Minibinder variants against an alcohol dehydrogenase-like N-terminal domain

The site posed a mixed chemical problem: backbone groups that needed hydrogen-bond partners lay among nonpolar side chains, with acidic and basic residues nearby. It belonged to an alcohol dehydrogenase-like N-terminal domain-containing protein from Bilateria, and the binder was a 66-residue miniprotein. All structures and binding changes here were computed from modelled interfaces, and none was measured.

Target sequence: MLGRTMRAILIKEFGDASVCKLVKDVSIPEIQSKELLIRVHAAGVNPVDTYIRSGTYSRRPNLPYIPGLDSGGVVEKVGQDVKNFKAGDRVFTVNTVTGSYADYCVARSDFTFHLPANVSFEEASGLGLPYFTAYRALFIK

Starting binder: GFDHYEGTVPAGEGVSLEKGIHDRIRELMQRAKEDDLDSEIIDARRSIYLDEDSLTVRLAVLLRPR

The predicted pose of the binder on its target:
Amino acid sequence: MLGRTMRAILIKEFGDASVCKLVKDVSIPEIQSKELLIRVHAAGVNPVDTYIRSGTYSRRPNLPYIPGLDSGGVVEKVGQDVKNFKAGDRVFTVNTVTGSYADYCVARSDFTFHLPANVSFEEASGLGLPYFTAYRALFIK
Amino acid sequence: GFDHYEGTVPAGEGVSLEKGIHDRIRELMQRAKEDDLDSEIIDARRSIYLDEDSLTVRLAVLLRPR
């Protein structure tokens, strides 16, 4: 009877805004070999979140689901094949595997990026691969 | 850099959580505009994180002088 739980926004049916509920006993998801478990400090709020919740998005998640497609946070643990991240790293992620409106979410390591020390999690939420590529071109090379 | 704003949204029973999030974002955006009438907001990052019985909405805005 041992399992870690977390808080999350849970959607049990598609519909209007009233379907979003804060739940306090959701299981913390497990990770696969190339994934990270992220302790979420900022879940990006995007227009597509509403489209998915309302059922007007072309692809529907299985119910129930946790919304949120990007995050800024701290790596809690890494899968065995992950080489470029470790617990404690500050990161931002896009297209998360599990929803980011939660204490924890799962992200693929190849869609996760190190967050520079001078950038807050809130500033990074909503960033994507194009921003990191531009940042690297301007400031690292 | 970015200017930061935040506010809470109740997440209890009978509360429209999504509406609360969007209403709070609108309020924070208005606050940011009122705090610097000589600048315009050129970027806005919207996020949430969960707190005990509520959630916190955060707004980070980048300003440009008019």

Each variant was made from, and compared with, the best design so far, called the template. Residues belong to the binder unless marked as the target's.

Variant 1. The mutations p.Leu17Ile and p.His22Tyr changed the helix, where Leu17 rested on target Ile9 and His22 grazed target Val45 and Thr50. The pair amounted to a predicted upgrade to binding and was carried forward. Ile17 kept target Ile9 and added target Cys20, Lys21 and Leu22, while Tyr22 settled against target Val45 and Thr50. Fuller packing along the helix probably helped, though neither mutation could be credited alone.

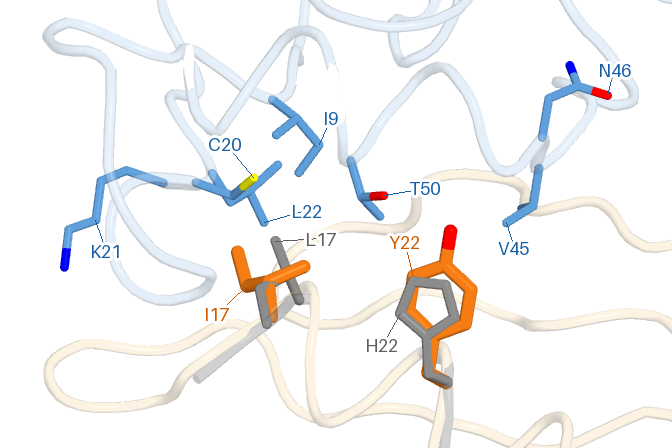
Mutations p.Leu17Ile and p.His22Tyr, with old side chains gray, new ones orange, and target residues including Ile9, Leu22, Val45 and Thr50 blue. Only one of the repeated predictions is pictured each time, with dashes for its possible hydrogen bonds; the text follows the consensus of the predictions, so the two can differ.

Variant 2. Here p.Tyr22Leu replaced the ring lying on target Val45 and Thr50, and p.Arg46Gln changed a second-strand residue whose backbone paired with target Val45. In predicted binding, the advantage went to the template. Gln46 kept the backbone hydrogen bond, but binder Leu22 found no lasting contact, suggesting that leucine lacked the ring's reach.

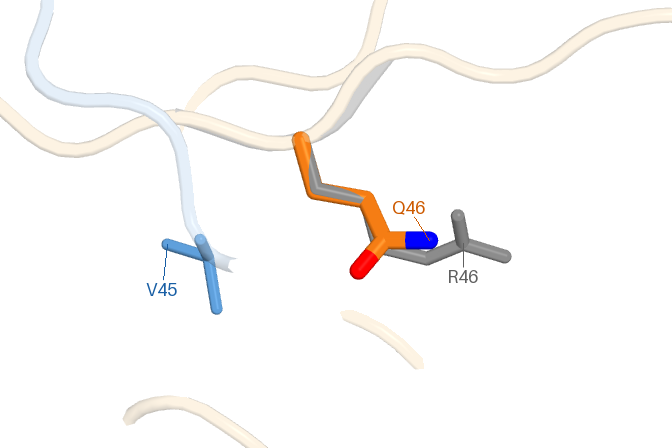
Mutation p.Arg46Gln beside target Val45.

Variant 3. The mutation p.Ile48Val shortened a strand residue that paired with the backbone of target Ala43 and touched target Tyr101. Its modelled effect on binding was judged neutral, and the template stayed. Val48 made both contacts, so the extra carbon of isoleucine appeared dispensable.

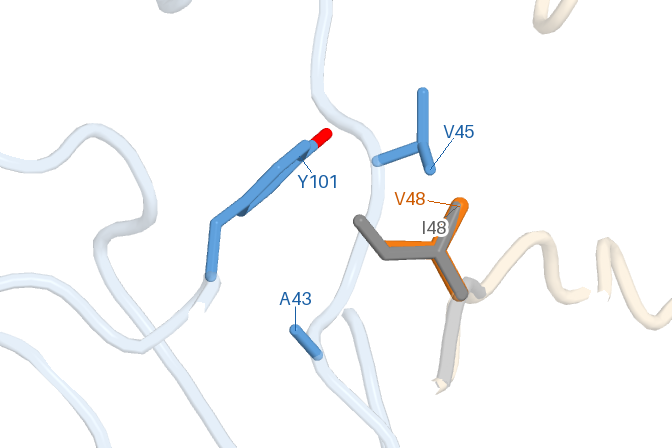
Mutation p.Ile48Val with target Ala43, Val45 and Tyr101.

Variant 4. The strand mutations p.Arg46Thr and p.Leu50Arg altered the backbone partner of target Val45 and a leucine nestled among target Arg7, Ala8, Ile9 and Ala102. Together they were predicted to make the design bind far worse. No reliable pose emerged. A long cation plausibly fitted poorly in a largely nonpolar pocket beside target Arg7, although Thr46 may have contributed.

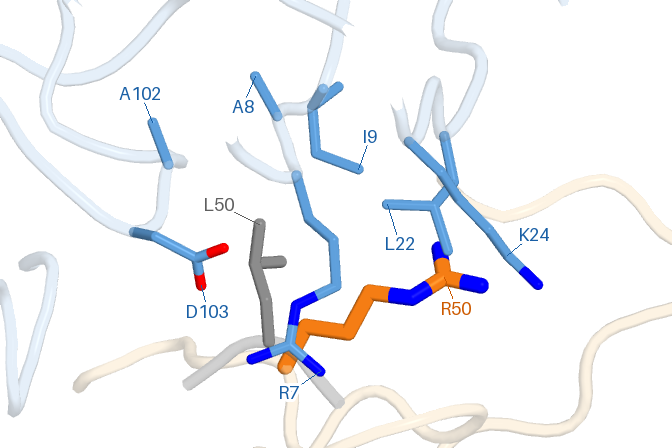
Mutation p.Leu50Arg, overlaid on the template's pose, with target Arg7, Ala8, Ile9 and Ala102.

Variant 5. With p.Tyr49Lys, a flexible cation replaced the strand's aromatic contact with target His41. This counted as a large upgrade to predicted binding, and the variant became the template. Lys49 still leaned on target His41 and sat near target Arg7, a like charge that would ordinarily repel it. The contacts did not explain the gain.

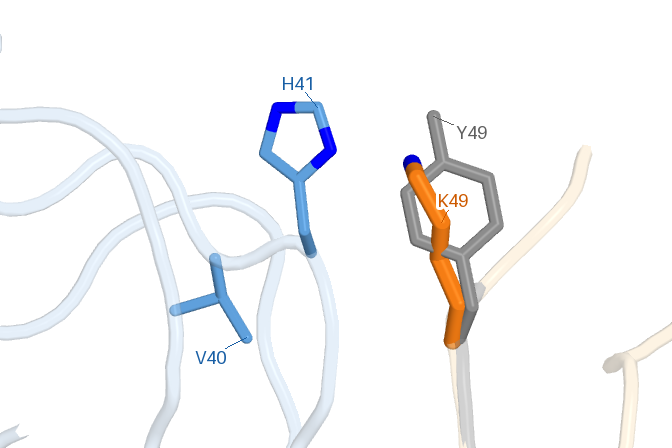
Mutation p.Tyr49Lys with target Val40 and His41.

Variant 6. The loop mutation p.Glu52Ile removed an acidic residue that had a backbone hydrogen bond to target Lys24. The computed binding comparison favored the template by a wide margin. The variant could not be placed with confidence. A carboxylate probably suited the neighborhood of target Arg7 and Lys24 better than a branched hydrocarbon did.

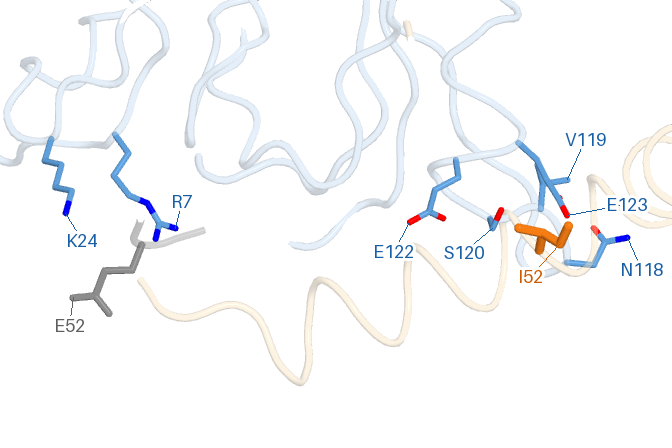
Mutation p.Glu52Ile, overlaid on the template's pose, with target residues including Arg7 and Lys24.

Variant 7. The mutations p.Ser16Asn and p.Asp51Asn fell in loops, where Ser16 brushed target Ala17 and Ser18, and Asp51 had a backbone hydrogen bond to target Arg7. The call on predicted binding was favorable, and both entered the template. Asn16 packed against target Ala17, Asn51 kept the bond, and Glu52 gained packing with target Lys24. Closer loop contacts may have helped, but the two effects were not separated.

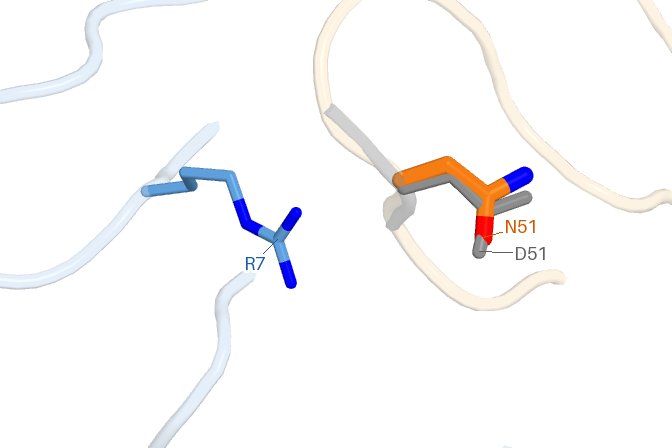
Mutation p.Asp51Asn beside target Arg7.

Variant 8. On its own, p.Arg46Leu changed the strand residue paired with target Val45. It was predicted to make the design bind worse. The backbone bond survived, but Ile21 lost contact with target Val45, so arginine may have helped indirectly by positioning the helix.

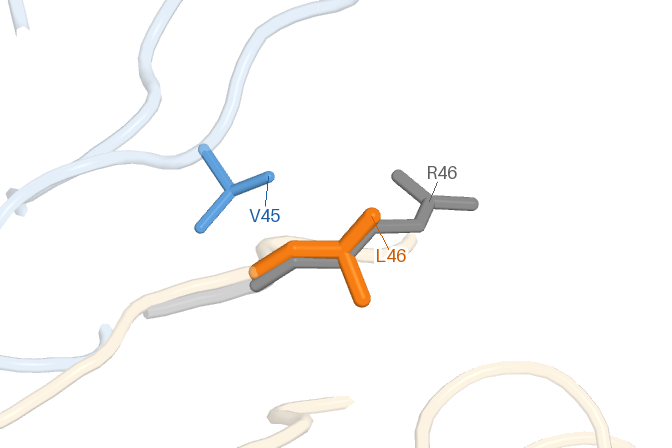
Mutation p.Arg46Leu beside target Val45.

Variant 9. The mutation p.Ile25Phe enlarged a helix residue that lay against target Val45. It registered as a downgrade to modelled binding. Phe25 held no stable contact, and Ile17 traded target Ile9, Lys21 and Leu22 for target Val45. The ring apparently displaced the helix, and new backbone bonds from Glu13 and Val15 did not compensate.

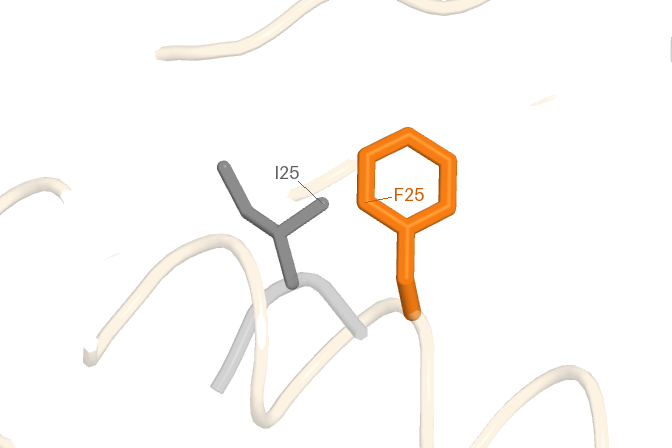
Mutation p.Ile25Phe, with the template overlaid on the variant's pose and no target residue near enough to draw.

Variant 10. In p.Asn16Leu, a hydrocarbon of similar size replaced the amide touching target Ala17. The template held a large advantage in predicted binding. No dependable pose was available to explain why, but this position just before the helix may have needed a polar side chain, as serine and asparagine often cap helices.

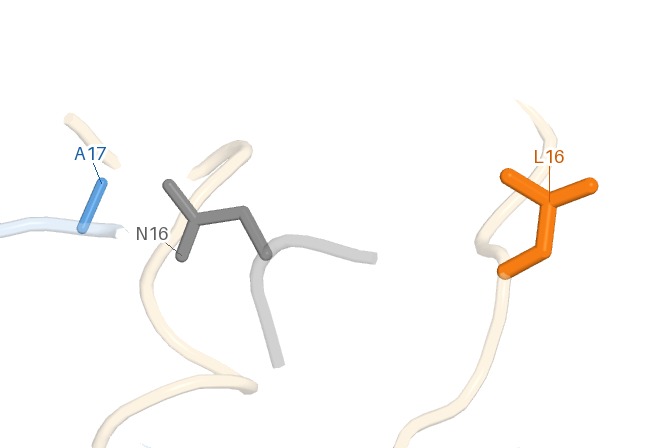
Mutation p.Asn16Leu, overlaid on the template's pose, beside target Ala17.

Variant 11. The mutations p.Lys49Leu and p.Asn51Lys changed the strand contact with target His41 and the loop residue with a backbone bond to target Arg7. The computed verdict on binding was strongly unfavorable. Both contacts persisted, yet Ile17, Arg45 and Ser47 lost their packing against target Ile9, Glu123 and Ala42, respectively. Moving the positive charge may have loosened the wider interface, with either mutation responsible.

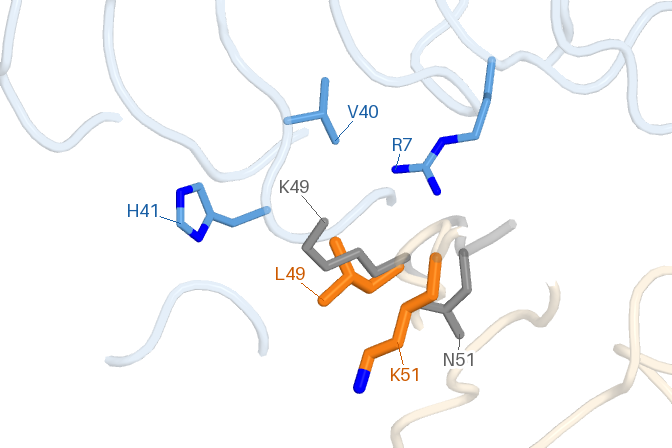
Mutations p.Lys49Leu and p.Asn51Lys with target Arg7, Val40 and His41.

Variant 12. Together, p.Leu50Gly and p.Asp53Gly removed the side chain in the pocket around target Ile9 and Ala102 and a loop salt bridge to target Lys24. They were expected to make the design bind far worse. The pose was left uncertain. Lost packing, lost charge pairing and a more flexible backbone were all plausible causes.

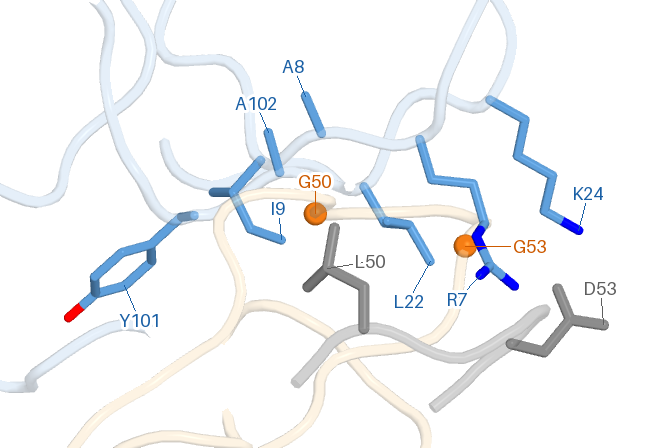
Mutations p.Leu50Gly and p.Asp53Gly, overlaid on the template's pose, with target Arg7, Ile9, Lys24 and Ala102.

Variant 13. The mutation p.Glu18Asn replaced a helix residue that touched target Thr50 and formed a salt bridge with target Arg53, while p.Lys49Asn changed the neighbor of target His41. The pair was a predicted downgrade to binding. Asn18 touched target Arg53 without pairing charges, and Asn49 stayed on target His41. The missing salt bridge was a likely cost, although losing Lys49 could also have mattered.

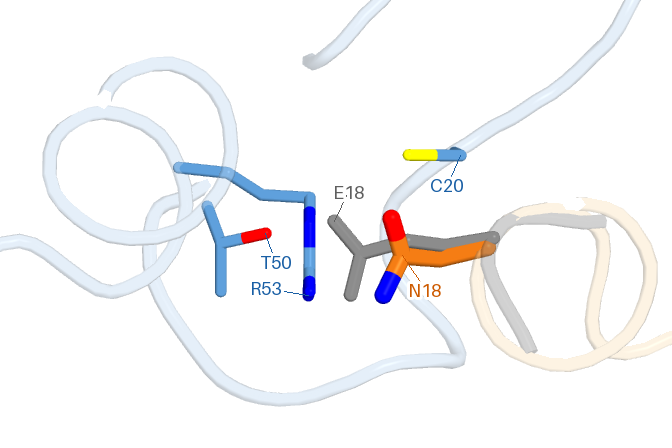
Mutation p.Glu18Asn with target Cys20, Thr50 and Arg53.

Variant 14. The mutation p.Leu50Ile moved the branch point of the side chain enclosed by target Arg7, Ala8, Ile9, Tyr101 and Ala102. Modelled binding gave the advantage to the template. Ile50 gained target Leu22 but lost target Ile9 and Tyr101, the pose shifted, and Ile17 left its patch. Since the two residues are isomers, shape seemed to matter in this pocket.

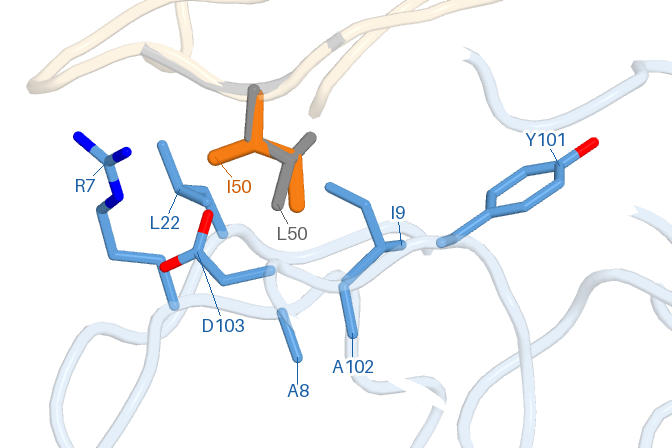
Mutation p.Leu50Ile with target Arg7, Ile9, Leu22, Tyr101 and Ala102.

Variant 15. The mutations p.Arg45Gln and p.Arg46Val changed adjacent strand residues: Arg45 lay on target Glu123 and hydrogen-bonded to its backbone, and Arg46 paired with target Val45. Their predicted effect on binding was judged very unfavorable. Gln45 moved to target Gly126, while Val46 kept its bond and packed against target Val45, which Ile21 no longer touched. The new contacts seemed poor substitutes, though the cost could not be divided between the mutations.

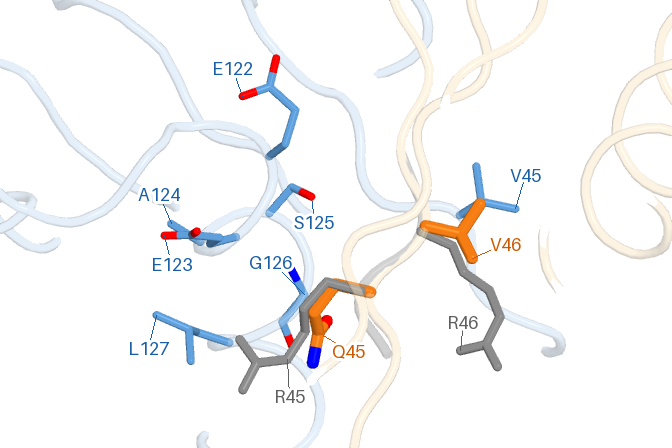
Mutations p.Arg45Gln and p.Arg46Val with target Val45, Glu123 and Gly126.

Variant 16. The mutation p.Ser47Thr added a methyl group to the strand residue facing target Ala42. The design was predicted to bind about the same, so the template was kept. Thr47 additionally reached target Ala43, Glu122 and Ser125, while Glu52 lost packing with target Lys24. These changes may have offset each other.

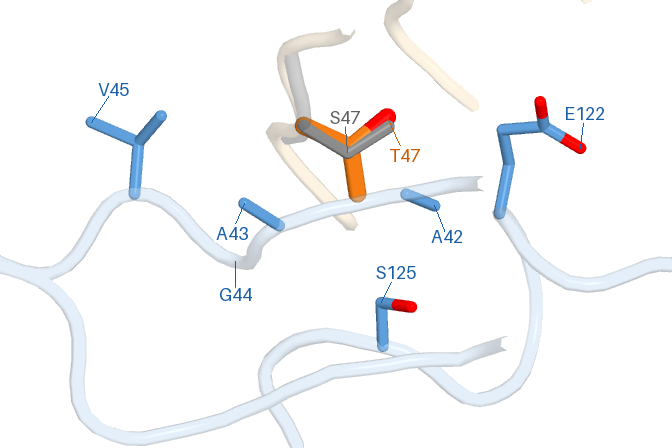
Mutation p.Ser47Thr with target Ala42, Ala43, Glu122 and Ser125.

Variant 17. Here p.Asp53Trp replaced the loop acid paired with target Lys24, and p.Ala60Asn changed a third-strand residue that scarcely reached target Glu123. They amounted to a large downgrade in computed binding. The model gave no trustworthy pose. Exchanging a salt bridge for a bulky ring was a plausible cause, but an effect of Asn60 could not be excluded.

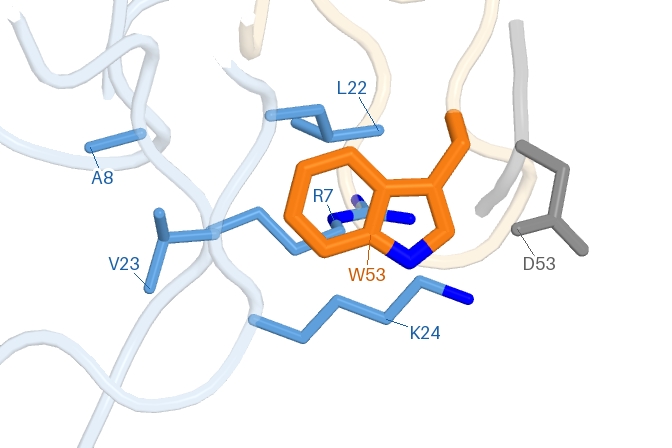
Mutation p.Asp53Trp, overlaid on the template's pose, with target Arg7, Leu22 and Lys24.

Variant 18. The mutation p.Asn16Val put a small branched side chain at the loop contact with target Ala17. In predicted binding, the template came out far ahead. As with leucine, no convincing pose resulted, which supported the inference that this position preferred a polar residue.

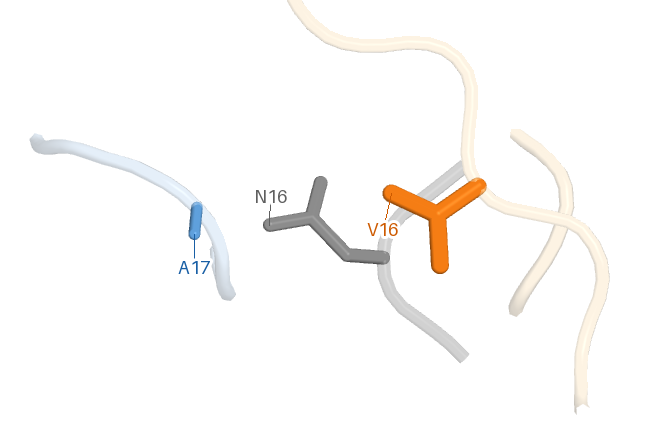
Mutation p.Asn16Val, overlaid on the template's pose, beside target Ala17.

The best design overall was variant 7, which carried p.Ser16Asn, p.Leu17Ile, p.His22Tyr, p.Tyr49Lys and p.Asp51Asn. Its interface was modelled with confidence, and it was predicted to bind far better than the start.

Final binder: GFDHYEGTVPAGEGVNIEKGIYDRIRELMQRAKEDDLDSEIIDARRSIKLNEDSLTVRLAVLLRPR

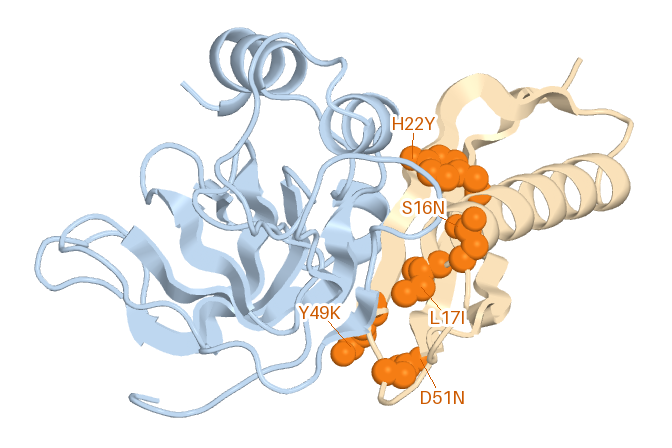
The whole final complex, with the target pale blue, the binder pale orange, and side chains that differ from the start as orange spheres.

The predictions favored a binder strand that paired, through the backbone at positions 46 and 48, with target Val45 and Ala43. Along it, leucine suited the pocket at 50, lysine far outranked tyrosine at 49 for unclear reasons, and arginine outranked leucine at 46. Valine at 48 and threonine at 47 were tolerated. On the helix, the favored set was Ile17 against target Ile9 and Leu22, with Ile21, Tyr22 and Ile25 around target Val45.

At the rim, the favored design matched charges: Glu18 with target Arg53, Glu52 with target Arg7 and Lys24, Asp53 with target Lys24, and Arg58 with target Glu122. It also kept Arg45 against target Glu123 and asparagine at 16 and 51. Single mutations argued against aliphatic side chains at 16, 46 and 52, phenylalanine at 25 and isoleucine at 50. The predictions also disfavored removing the charges at 18, 45 and 53, or placing arginine or glycine at 50, though that evidence came only from paired mutations.